Student: What is the target, and where is its site?

Tutor: It is a phage gp6-like head-tail connector protein from Pseudomonadota. The site is a mostly helical surface, with hydrophobic side chains among charged ones.

Student: Here is the target: MRLTEETVVPVASLPLDALKEHLRLGSGFALAADQDALLESHLRAAIAAIEGRVAKALVRRRFLLEMEVWRDADAQALPLAPVTSLVSVELVSPAGVASAVNPARYRLIQDQHRPRVAGTGAALPEPATGGGIRLLFEAGFSATWAGVPADLQQAVMLLAAEYYEFRHDPGTRGAGLPGAVESLIGRWRLIRVLGGGRR

And the starting antibody Fv: VH: QVQLVQSGAEVRKPGASVKVSCKASGDSFGGTFVSWVRQAPGQGLEWMGGIFLFFGLTNYAQAFQGRVTITANESTSTAYMELSSLRSEDTAIYYCARNRRFDLYLAYWGAGTLVTVSS VL: DIQMTQSPSTLSASIGDRVTITCRASEGIDDELAWYQQKPGKAPKLLIYKADKLRSGAPSRFSGSGSGTDFTLTISSLQPDDFATYYCQQPDVYSSTFGGGTKLEIK

This is the structural model for those sequences.
């Protein structure tokens, strides 16, 4: 199972100005205008780390999921939520030729945490032996930063600030995410959704 | 060195409201979580709620939901806690406390504000 | 909410004793636990964070241990300055809770 971004978070959807304001309040350092590329890279790294931890796409964009076989032929779970649309499903032959599956043969089962693809009356079509599956879908809370849940927004800000603060000494950061970040994202992780310890 | 300076002692009648301030000095106030913790005479510590100062995200303990309001003014590095519909059981020392920048452990504490509720 | 249960509520001990205070969480909290020391008329002070990490400047006779639901604070050789009330805390953005406290008194 391989997941790749087909589109990236647009620069206009990144909270760069908010991060600059946060860093001025948090550090007292003046920021040079030519640090925009560095701050953008920290924002993208923070978004990626949090998205990986919670299995959520924050900003809506397109993803490609590649698989050799269905892991559950009755209902295949998608690795990100929330899914806003299933763009296409293709079966790939052993020779590498992709053939579109008729959209009437599958449906998206909506779920804020565990979206799935299921067959419509029969199991999902199987690829030929040695072939594969390509799922193209859109996922994310919103096309704009303002529509991302407030606690996830705050988690990204804190993590990006930590990346910036320790940019010259990355080995001094602890393993894993900072405790404040973990607490903010804990209710978004799949294992936390139905109860249990904090995370 | 971080210092949290709280407003002075307050006396109120039952049914009134009280607002306690907590001004941070020293390092940056942004990106931190300010908690309010109270302690009634002879009793333990009770977390009331907190605020992320930059984004304004607030959370309240269930016991205080509907009676407590926590706010902040980032330009003055000041957090506020307002408790309404006061009862005699609300007589306590009210602390503000702050984490280090990237965790939730309350490393910095104000000296406390005594609020006395009496007829 | 996660309930934090400390025991004992009061502990009498002599200078030089080894002292152990326990804290139990109602749910698993991994290693996200803090210990605070409070003397009469003073604000609490952070002593131990992340279950076993001593705050800079705190005496090395203090140590913490545990994970999941069961945690301990140990003072290896009690000193006069250690007579205080100790609180455990599970820190959280949405709902943080303290234990009921352990008052450590001179025997």
């Amino acid at each position: 199972m391989r997941l790749t971004e087909e589109t990236v978070v647009p620069v206009a959807s990144l909270p760069l100005d908010a991060l600059k304001e946060h860093l001025r309040l948090g550090s007292g350092f003046a920021l040079a205008a030519d640090q925009d590329a560095l701050l953008e890279s920290h924002l993208r790294a923070a978004i990626a780390a949090i998205e990986g931890r919670v299995a959520k796409a924050l900003v809506r964009r397109r993803f490609l999921l590649e698989m050799e076989v269905w892991r559950d032929a009755d209902a295949q779970a998608l690795p990100l939520a929330p899914v806003t649309s299933l763009v296409s499903v293709e079966l790939v032959s052993p020779a590498g030729v992709a053939s579109a599956v008729n959209p009437a043969r599958y449906r998206l089962i909506q779920d804020q945490h565990r979206p799935r693809v299921a067959g419509t009356g029969a199991a999902l079509p199987e690829p030929a032996t040695g072939g594969g599956i390509r799922l193209l879908f859109e996922a994310g809370f919103s096309a704009t930063w303002a529509g991302v849940p407030a606690d996830l927004q705050q988690a990204v800000m804190l993590l990006a600030a930590e990346y910036y603060e320790f940019r010259h000494d990355p080995g001094t950061r602890g393993a894993g995410l900072p405790g404040a970040v973990e607490s903010l994202i804990g209710r978004w992780r799949l294992i936390r959704v139905l109860g249990g310890g904090r995370r | 060195q971080v210092q949290l300076v709280q407003s002075g002692a307050e006396v109120r009648k039952p049914g009134a409201s009280v607002k306690v301030s907590c001004k941070a000095s020293g390092d940056s106030f942004g990106g931190t979580f300010v908690s309010w913790v109270r302690q009634a005479p002879g009793q333990g510590l009770e977390w009331m709620g907190g605020i992320f100062l930059f984004f304004g995200l607030t959370n309240y303990a269930q016991a205080f939901q509907g009676r407590v309001t926590i706010t902040a003014n980032e330009s003055t590095s000041t957090a506020y806690m307002e408790l309404s519909s006061l009862r005699s059981e609300d007589t306590a020392i009210y602390y503000c406390a702050r984490n280090r920048r990237f965790d939730l452990y309350l490393a910095y504490w104000g000296a406390g504000t005594l609020v006395t509720v009496s007829s | 909410d996660i309930q934090m249960t400390q025991s004992p509520s009061t502990l009498s001990a002599s200078i030089g004793d080894r002292v152990t205070i326990t804290c139990r969480a109602s749910e698993g909290i991994d290693d996200e636990l803090a210990w605070y020391q409070q003397k009469p008329g003073k604000a609490p002070k952070l002593l131990i964070y992340k279950a076993d990490k001593l705050r800079s400047g705190a005496p090395s006779r203090f140590s913490g241990s545990g994970s999941g639901t069961d945690f301990t604070l140990t003072i290896s050789s009690l000193q006069p300055d250690d007579f205080a009330t100790y609180y455990c805390q599970q820190p959280d953005v949405y709902s943080s809770t303290f234990g009921g406290g352990t008052k450590l008194e001179i025997k």

Tutor: Numbering runs sequentially along each chain. Every structure here, and every gain, loss or tie, is a computed estimate rather than a measurement.

Student: The first step is heavy-chain L53P with light-chain G28L. Leu53 has no steady contact, and Gly28 grazes target Gly197 and Arg198. How would binding shift?

Tutor: It would probably strengthen. Neither new residue holds a contact, so the interface doesn't explain why. This becomes the parent, the best design so far.

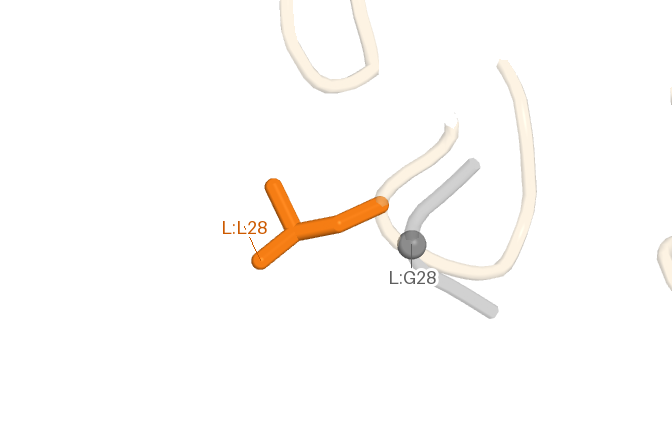
Light-chain G28L, with no target residue near enough to draw; close-ups show old side chains gray, new ones orange and target residues blue. Each close-up shows one of several predicted models, with close polar atoms joined by dashes; the discussion ignores those that don't recur across predictions.

Student: Next come heavy-chain G30V/T58A/D103E and light-chain Y94F. Gly30 and Asp103 skim the target, Thr58 doesn't, and Tyr94 hydrogen-bonds to target Asp151 and Leu184. True or false: binding falls below the parent's.

Tutor: False; predicted binding improves, and all four carry forward. The pose shifts: Val30 meets target Leu23, Glu103 hydrogen-bonds to target Gly179's backbone, and Phe94 still rests on target Leu184. The tyrosine hydroxyl seems dispensable, though no mutation can be credited alone.

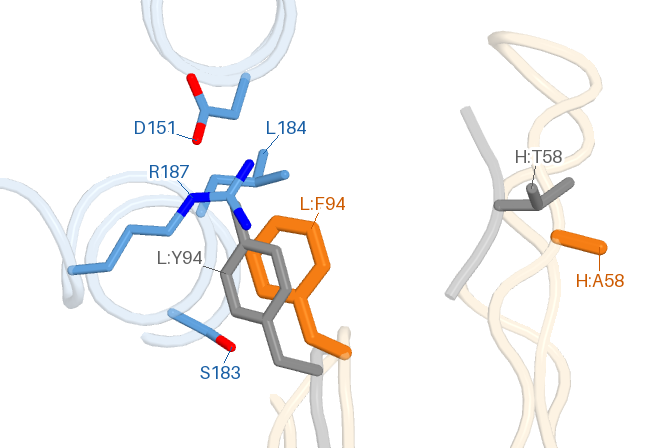
Light-chain Y94F and heavy-chain T58A, with target Asp151, Ser183, Leu184 and Arg187.

Student: In heavy-chain T32V/L57S/Y105P, only Leu57 reaches the target, brushing Gln154. Does this variant bind less well?

Tutor: No, it is predicted to bind better and becomes the parent. Ser57 hydrogen-bonds to target Gln154, and heavy-chain Phe54 gains packing against target Leu23, Leu158 and Ala161. Either might help, as might changes in loop shape.

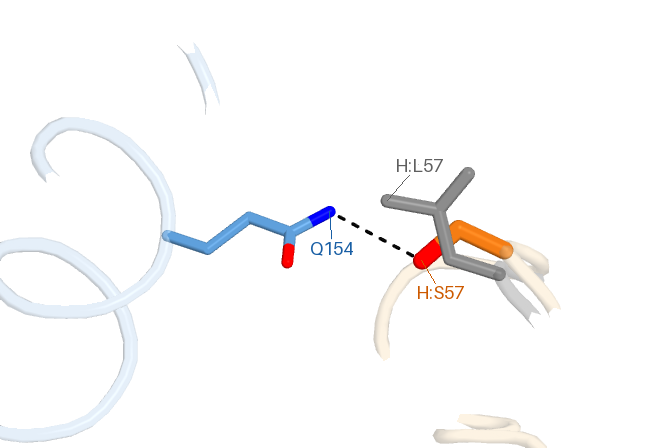
Heavy-chain L57S beside target Gln154.

Student: Consider heavy-chain V30P/F54Y/R101S with light-chain L28F. Besides that packing, Phe54 makes a backbone hydrogen bond to target His22. Arg101 pairs with target Glu165; Val30 and Leu28 make glancing contacts. Is recognition compromised?

Tutor: Yes, in the prediction. Tyr54 lies against target His22 and Arg24, away from the hydrophobic patch, and Ser101 loses the salt bridge. Those losses may outweigh new packing by Pro30 and Phe28.

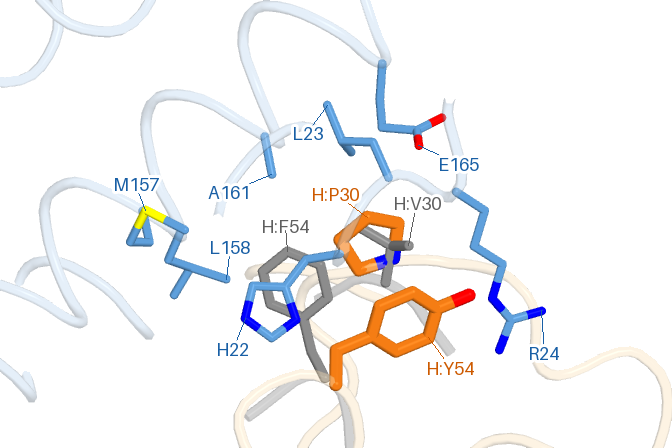
Heavy-chain V30P/F54Y, with target His22, Leu23, Arg24, Leu158 and Ala161.

Student: Take heavy-chain N99G with light-chain L28G/D30S/D52S. Asp30 forms a salt bridge with target Arg189, Leu28 skims target Gly196, and the others lack steady contacts. Is this likely to be harmful?

Tutor: No, likely neutral, and the parent stays. None of the new residues holds a contact, suggesting the Arg189 bridge contributes little.

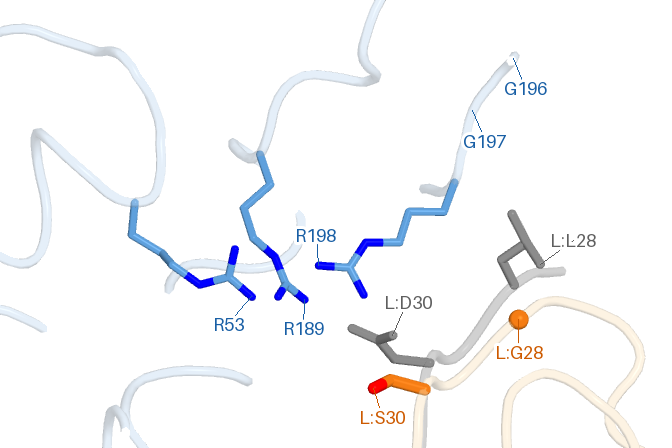
Light-chain L28G/D30S near target Arg189, Gly196 and Arg198.

Student: Now heavy-chain G31R/F55S with light-chain L28I/D30Y, again replacing Leu28 and Asp30. Gly31 just reaches target Leu158, while Phe55 lies across target Gln154, Met157 and Leu158. Does the variant retain less affinity?

Tutor: Yes, far less is predicted, and no reliable pose emerges. Serine may leave hydrophobic surface uncovered, or arginine may not fit where glycine sat.

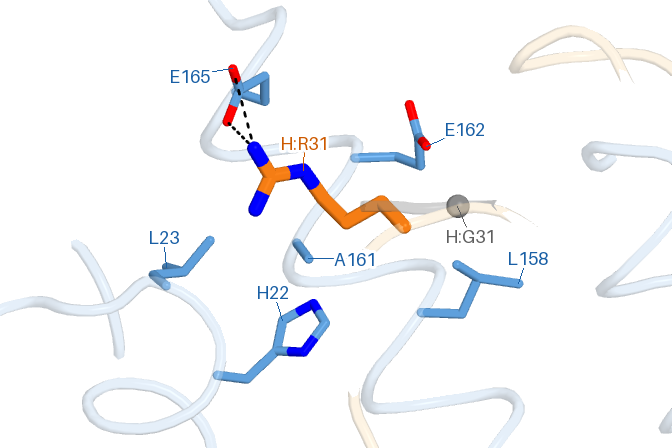
Heavy-chain G31R, with target His22, Leu158, Glu162 and Glu165.

Student: How would binding shift with heavy-chain F55Y/F102D and light-chain F94T? Phe55 covers target Met157 and Leu158, and Phe94 target Asp151 and Leu184. Phe102 nestles among target Leu158, Ala161, Glu162, Phe166 and Pro178, with backbone bonds to Gly179 and Ala180.

Tutor: It would likely weaken sharply. The pose moves, Asp102 and Thr94 keep only faint contacts, and Tyr55 trades target Leu158 for His22. A carboxylate probably suits that largely hydrophobic pocket poorly, especially beside target Glu162.

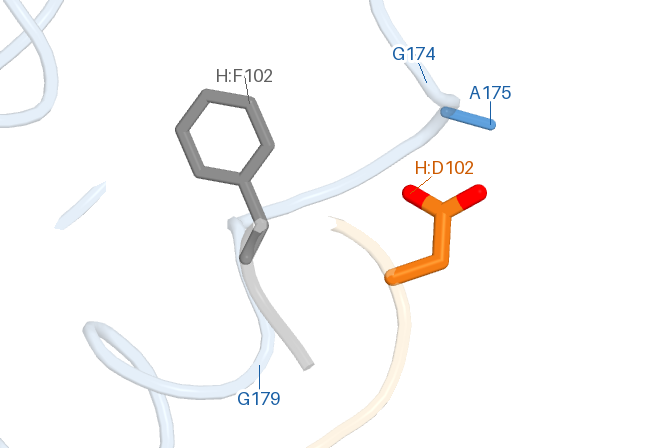
Heavy-chain F102D, with the parent laid onto the new pose, near target Gly174, Ala175 and Gly179.

Student: Heavy-chain G31K/F52G/F54I/F102H replaces Gly31, Phe54 and Phe102, plus Phe52, which covers target Leu158, Ala180 and Leu184. True or false: it no longer binds as well.

Tutor: True; predicted binding is far weaker, with no trustworthy pose. Removing three phenylalanines around target Leu158 plausibly dismantles the hydrophobic core.

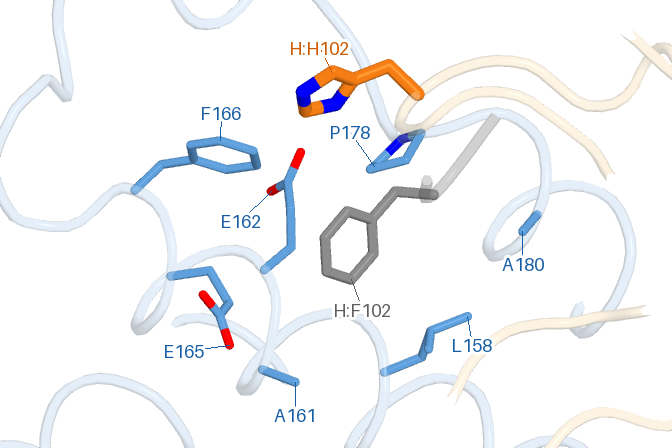
Heavy-chain F102H, laid onto the parent's pose, with target Leu158, Glu162, Phe166 and Pro178.

Student: What about heavy-chain V30G with light-chain D30E? Val30 brushes target Leu23, Ala161 and Glu165, and Asp30 pairs with target Arg189. Does it bind less well?

Tutor: Yes, less well by prediction. Glu30 keeps the bridge, but the pose shifts, Gly30 only grazes target His22, and heavy-chain Phe54 loses its backbone bond and some packing. Valine may help brace that region.

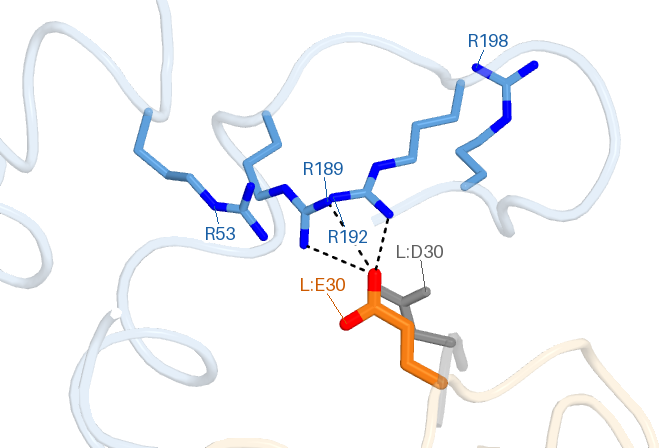
Light-chain D30E, with target Arg53, Arg189, Arg192 and Arg198.

Student: Do heavy-chain G31Q/S57R and light-chain L28W/D30Y compromise recognition? Gly31 and Leu28 hardly reach the target, while Ser57 bonds to its Gln154 and Asp30 to its Arg189.

Tutor: Yes, modelled recognition suffers despite new contacts. Arg57 adds a salt bridge to target Asp151, Tyr30 lies along target Gly197 to Arg199, and Gln31 meets target His22. But heavy-chain Phe54 loses target Leu23, Leu158 and its backbone bond, so peripheral gains may not repay central losses.

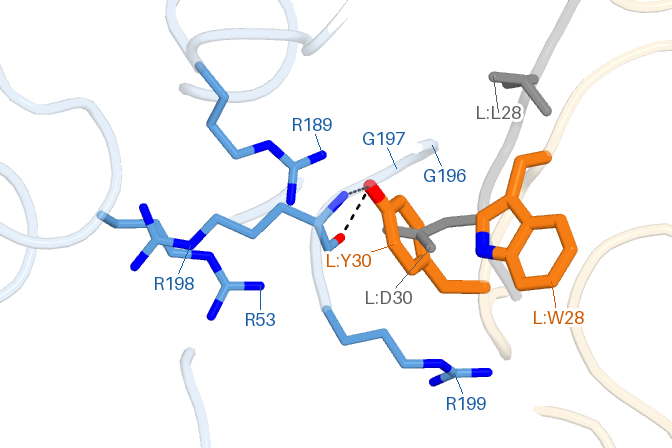
Light-chain L28W/D30Y, with target Arg189, Gly197, Arg198 and Arg199.

Student: Heavy-chain V30G/E103N and light-chain L28G replace light contacts only, with Glu103 now skimming target Gly179 and Ala180. Are they likely to be harmful?

Tutor: Yes, likely very harmful, and no dependable pose appears. The contacts don't explain so large a drop, though both variants with V30G fare worse than the parent.

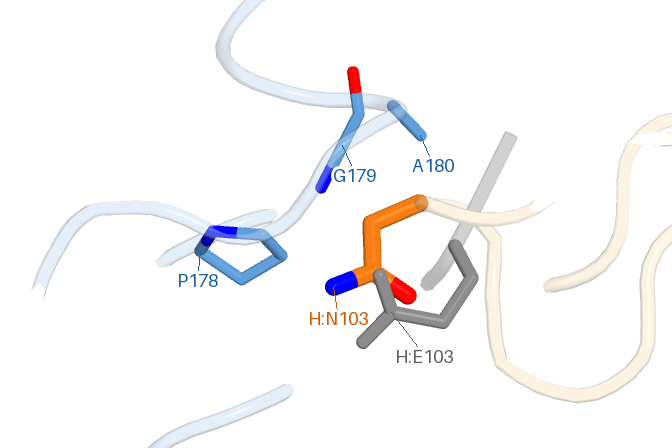
Heavy-chain E103N, laid onto the parent's pose, with target Pro178, Gly179 and Ala180.

Student: In light-chain L28I/D92Y, Leu28 is marginal and Asp92 hydrogen-bonds to target Ser183. Does this retain less affinity?

Tutor: Yes, the computed affinity is much lower. Ile28 has no steady contact, and Tyr92 keeps a backbone bond to target Ser183. Heavy-chain Phe52 loses target Leu184, and Phe54 loses target Leu23 and Leu158, so the bulky ring may disturb how the antibody sits.

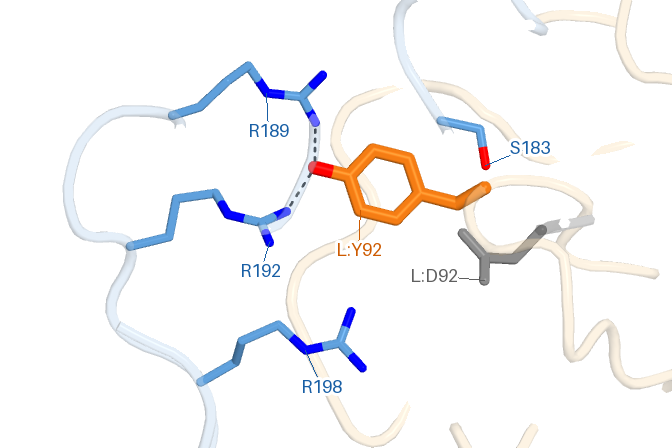
Light-chain D92Y, with target Ser183, Arg189, Arg192 and Arg198.

Student: How would binding shift with heavy-chain F52L/S57A and light-chain D92N? Phe52 covers target Leu158, Ala180 and Leu184; Ser57 and Asp92 bond to target Gln154 and Ser183.

Tutor: It would likely weaken. Asn92 keeps its hydrogen bond, Ala57 cannot, and Leu52 makes only slight contact. Heavy-chain Phe54 loses packing too. Leucine may be too small to replace the ring.

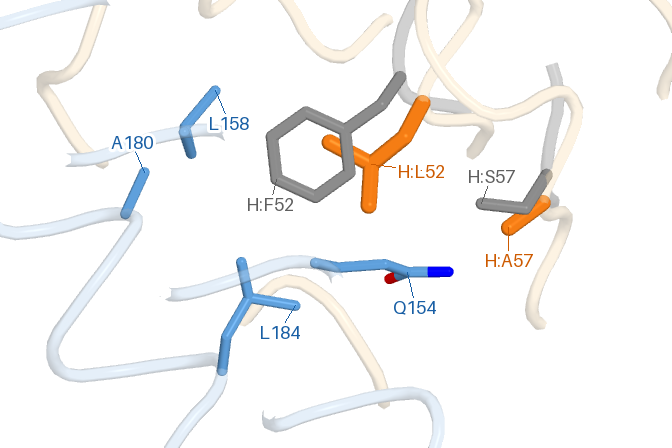
Heavy-chain F52L/S57A, with target Gln154, Leu158, Ala180 and Leu184.

Student: Heavy-chain F54L/F102L swaps the rings beside target His22 and Phe166. True or false: binding is poorer than the parent's.

Tutor: True, as predicted. Leu54 touches only target His22. Leu102 keeps the backbone bonds but loses target Ala161 and Phe166. Hydrophobicity alone seems insufficient; a broad ring probably fills the space better.

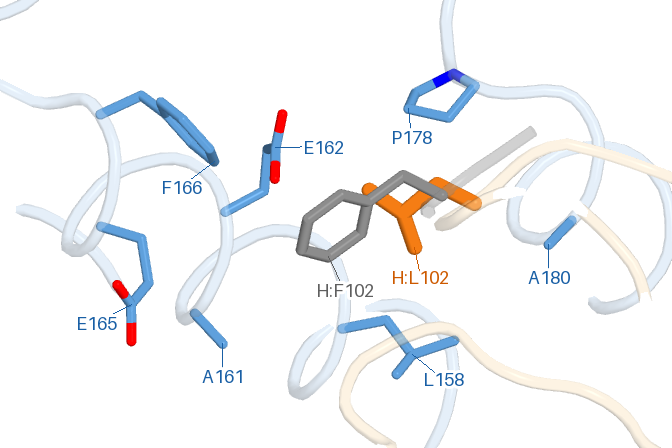
Heavy-chain F102L, with target Leu158, Ala161, Phe166 and Pro178.

Student: Heavy-chain S57Q and light-chain D30N alter the partners of target Gln154 and Arg189. Does this variant bind less well?

Tutor: No, it is expected to bind about as well, so the parent stays. Both new residues merely brush those partners, suggesting neither bond is essential.

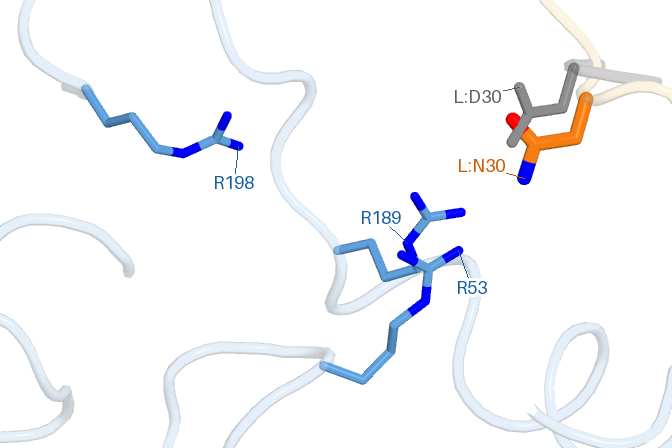
Light-chain D30N, with target Arg53, Arg189 and Arg198.

Student: Which design is best overall?

Tutor: The one from the third step, predicted to bind far better than the start. It carries heavy-chain G30V/T32V/L53P/L57S/T58A/D103E/Y105P and light-chain G28L/Y94F.

Its sequence is: VH: QVQLVQSGAEVRKPGASVKVSCKASGDSFVGVFVSWVRQAPGQGLEWMGGIFPFFGSANYAQAFQGRVTITANESTSTAYMELSSLRSEDTAIYYCARNRRFELPLAYWGAGTLVTVSS VL: DIQMTQSPSTLSASIGDRVTITCRASELIDDELAWYQQKPGKAPKLLIYKADKLRSGAPSRFSGSGSGTDFTLTISSLQPDDFATYYCQQPDVFSSTFGGGTKLEIK

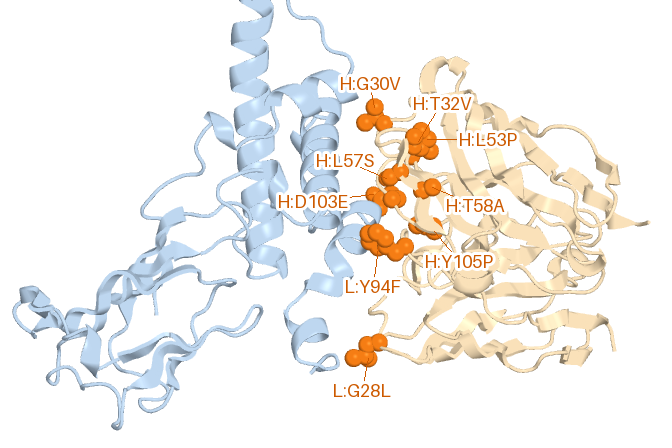
The final complex, target pale blue and binder pale orange, with side chains that differ from the start as orange spheres.

Student: So what does this target want from a binder?

Tutor: The predictions favor phenylalanines at heavy-chain 52, 54, 55 and 102, clustered around target Leu158, with backbone bonds to target His22, Gly179 and Ala180. Light-chain Val93 and Phe94 cover target Leu184, light-chain Asp92 bonds to target Ser183, and heavy-chain Arg101 pairs with target Glu165. The polar bonds from heavy-chain 57 and light-chain 30 look optional, with serine or glutamine tolerated at the former and aspartate, serine or asparagine at the latter.

They disfavor shrinking the central rings or making them polar, adding bulk at heavy-chain 31 or light-chain 92, and giving up heavy-chain Val30. Since every step combines mutations, these preferences remain inferences.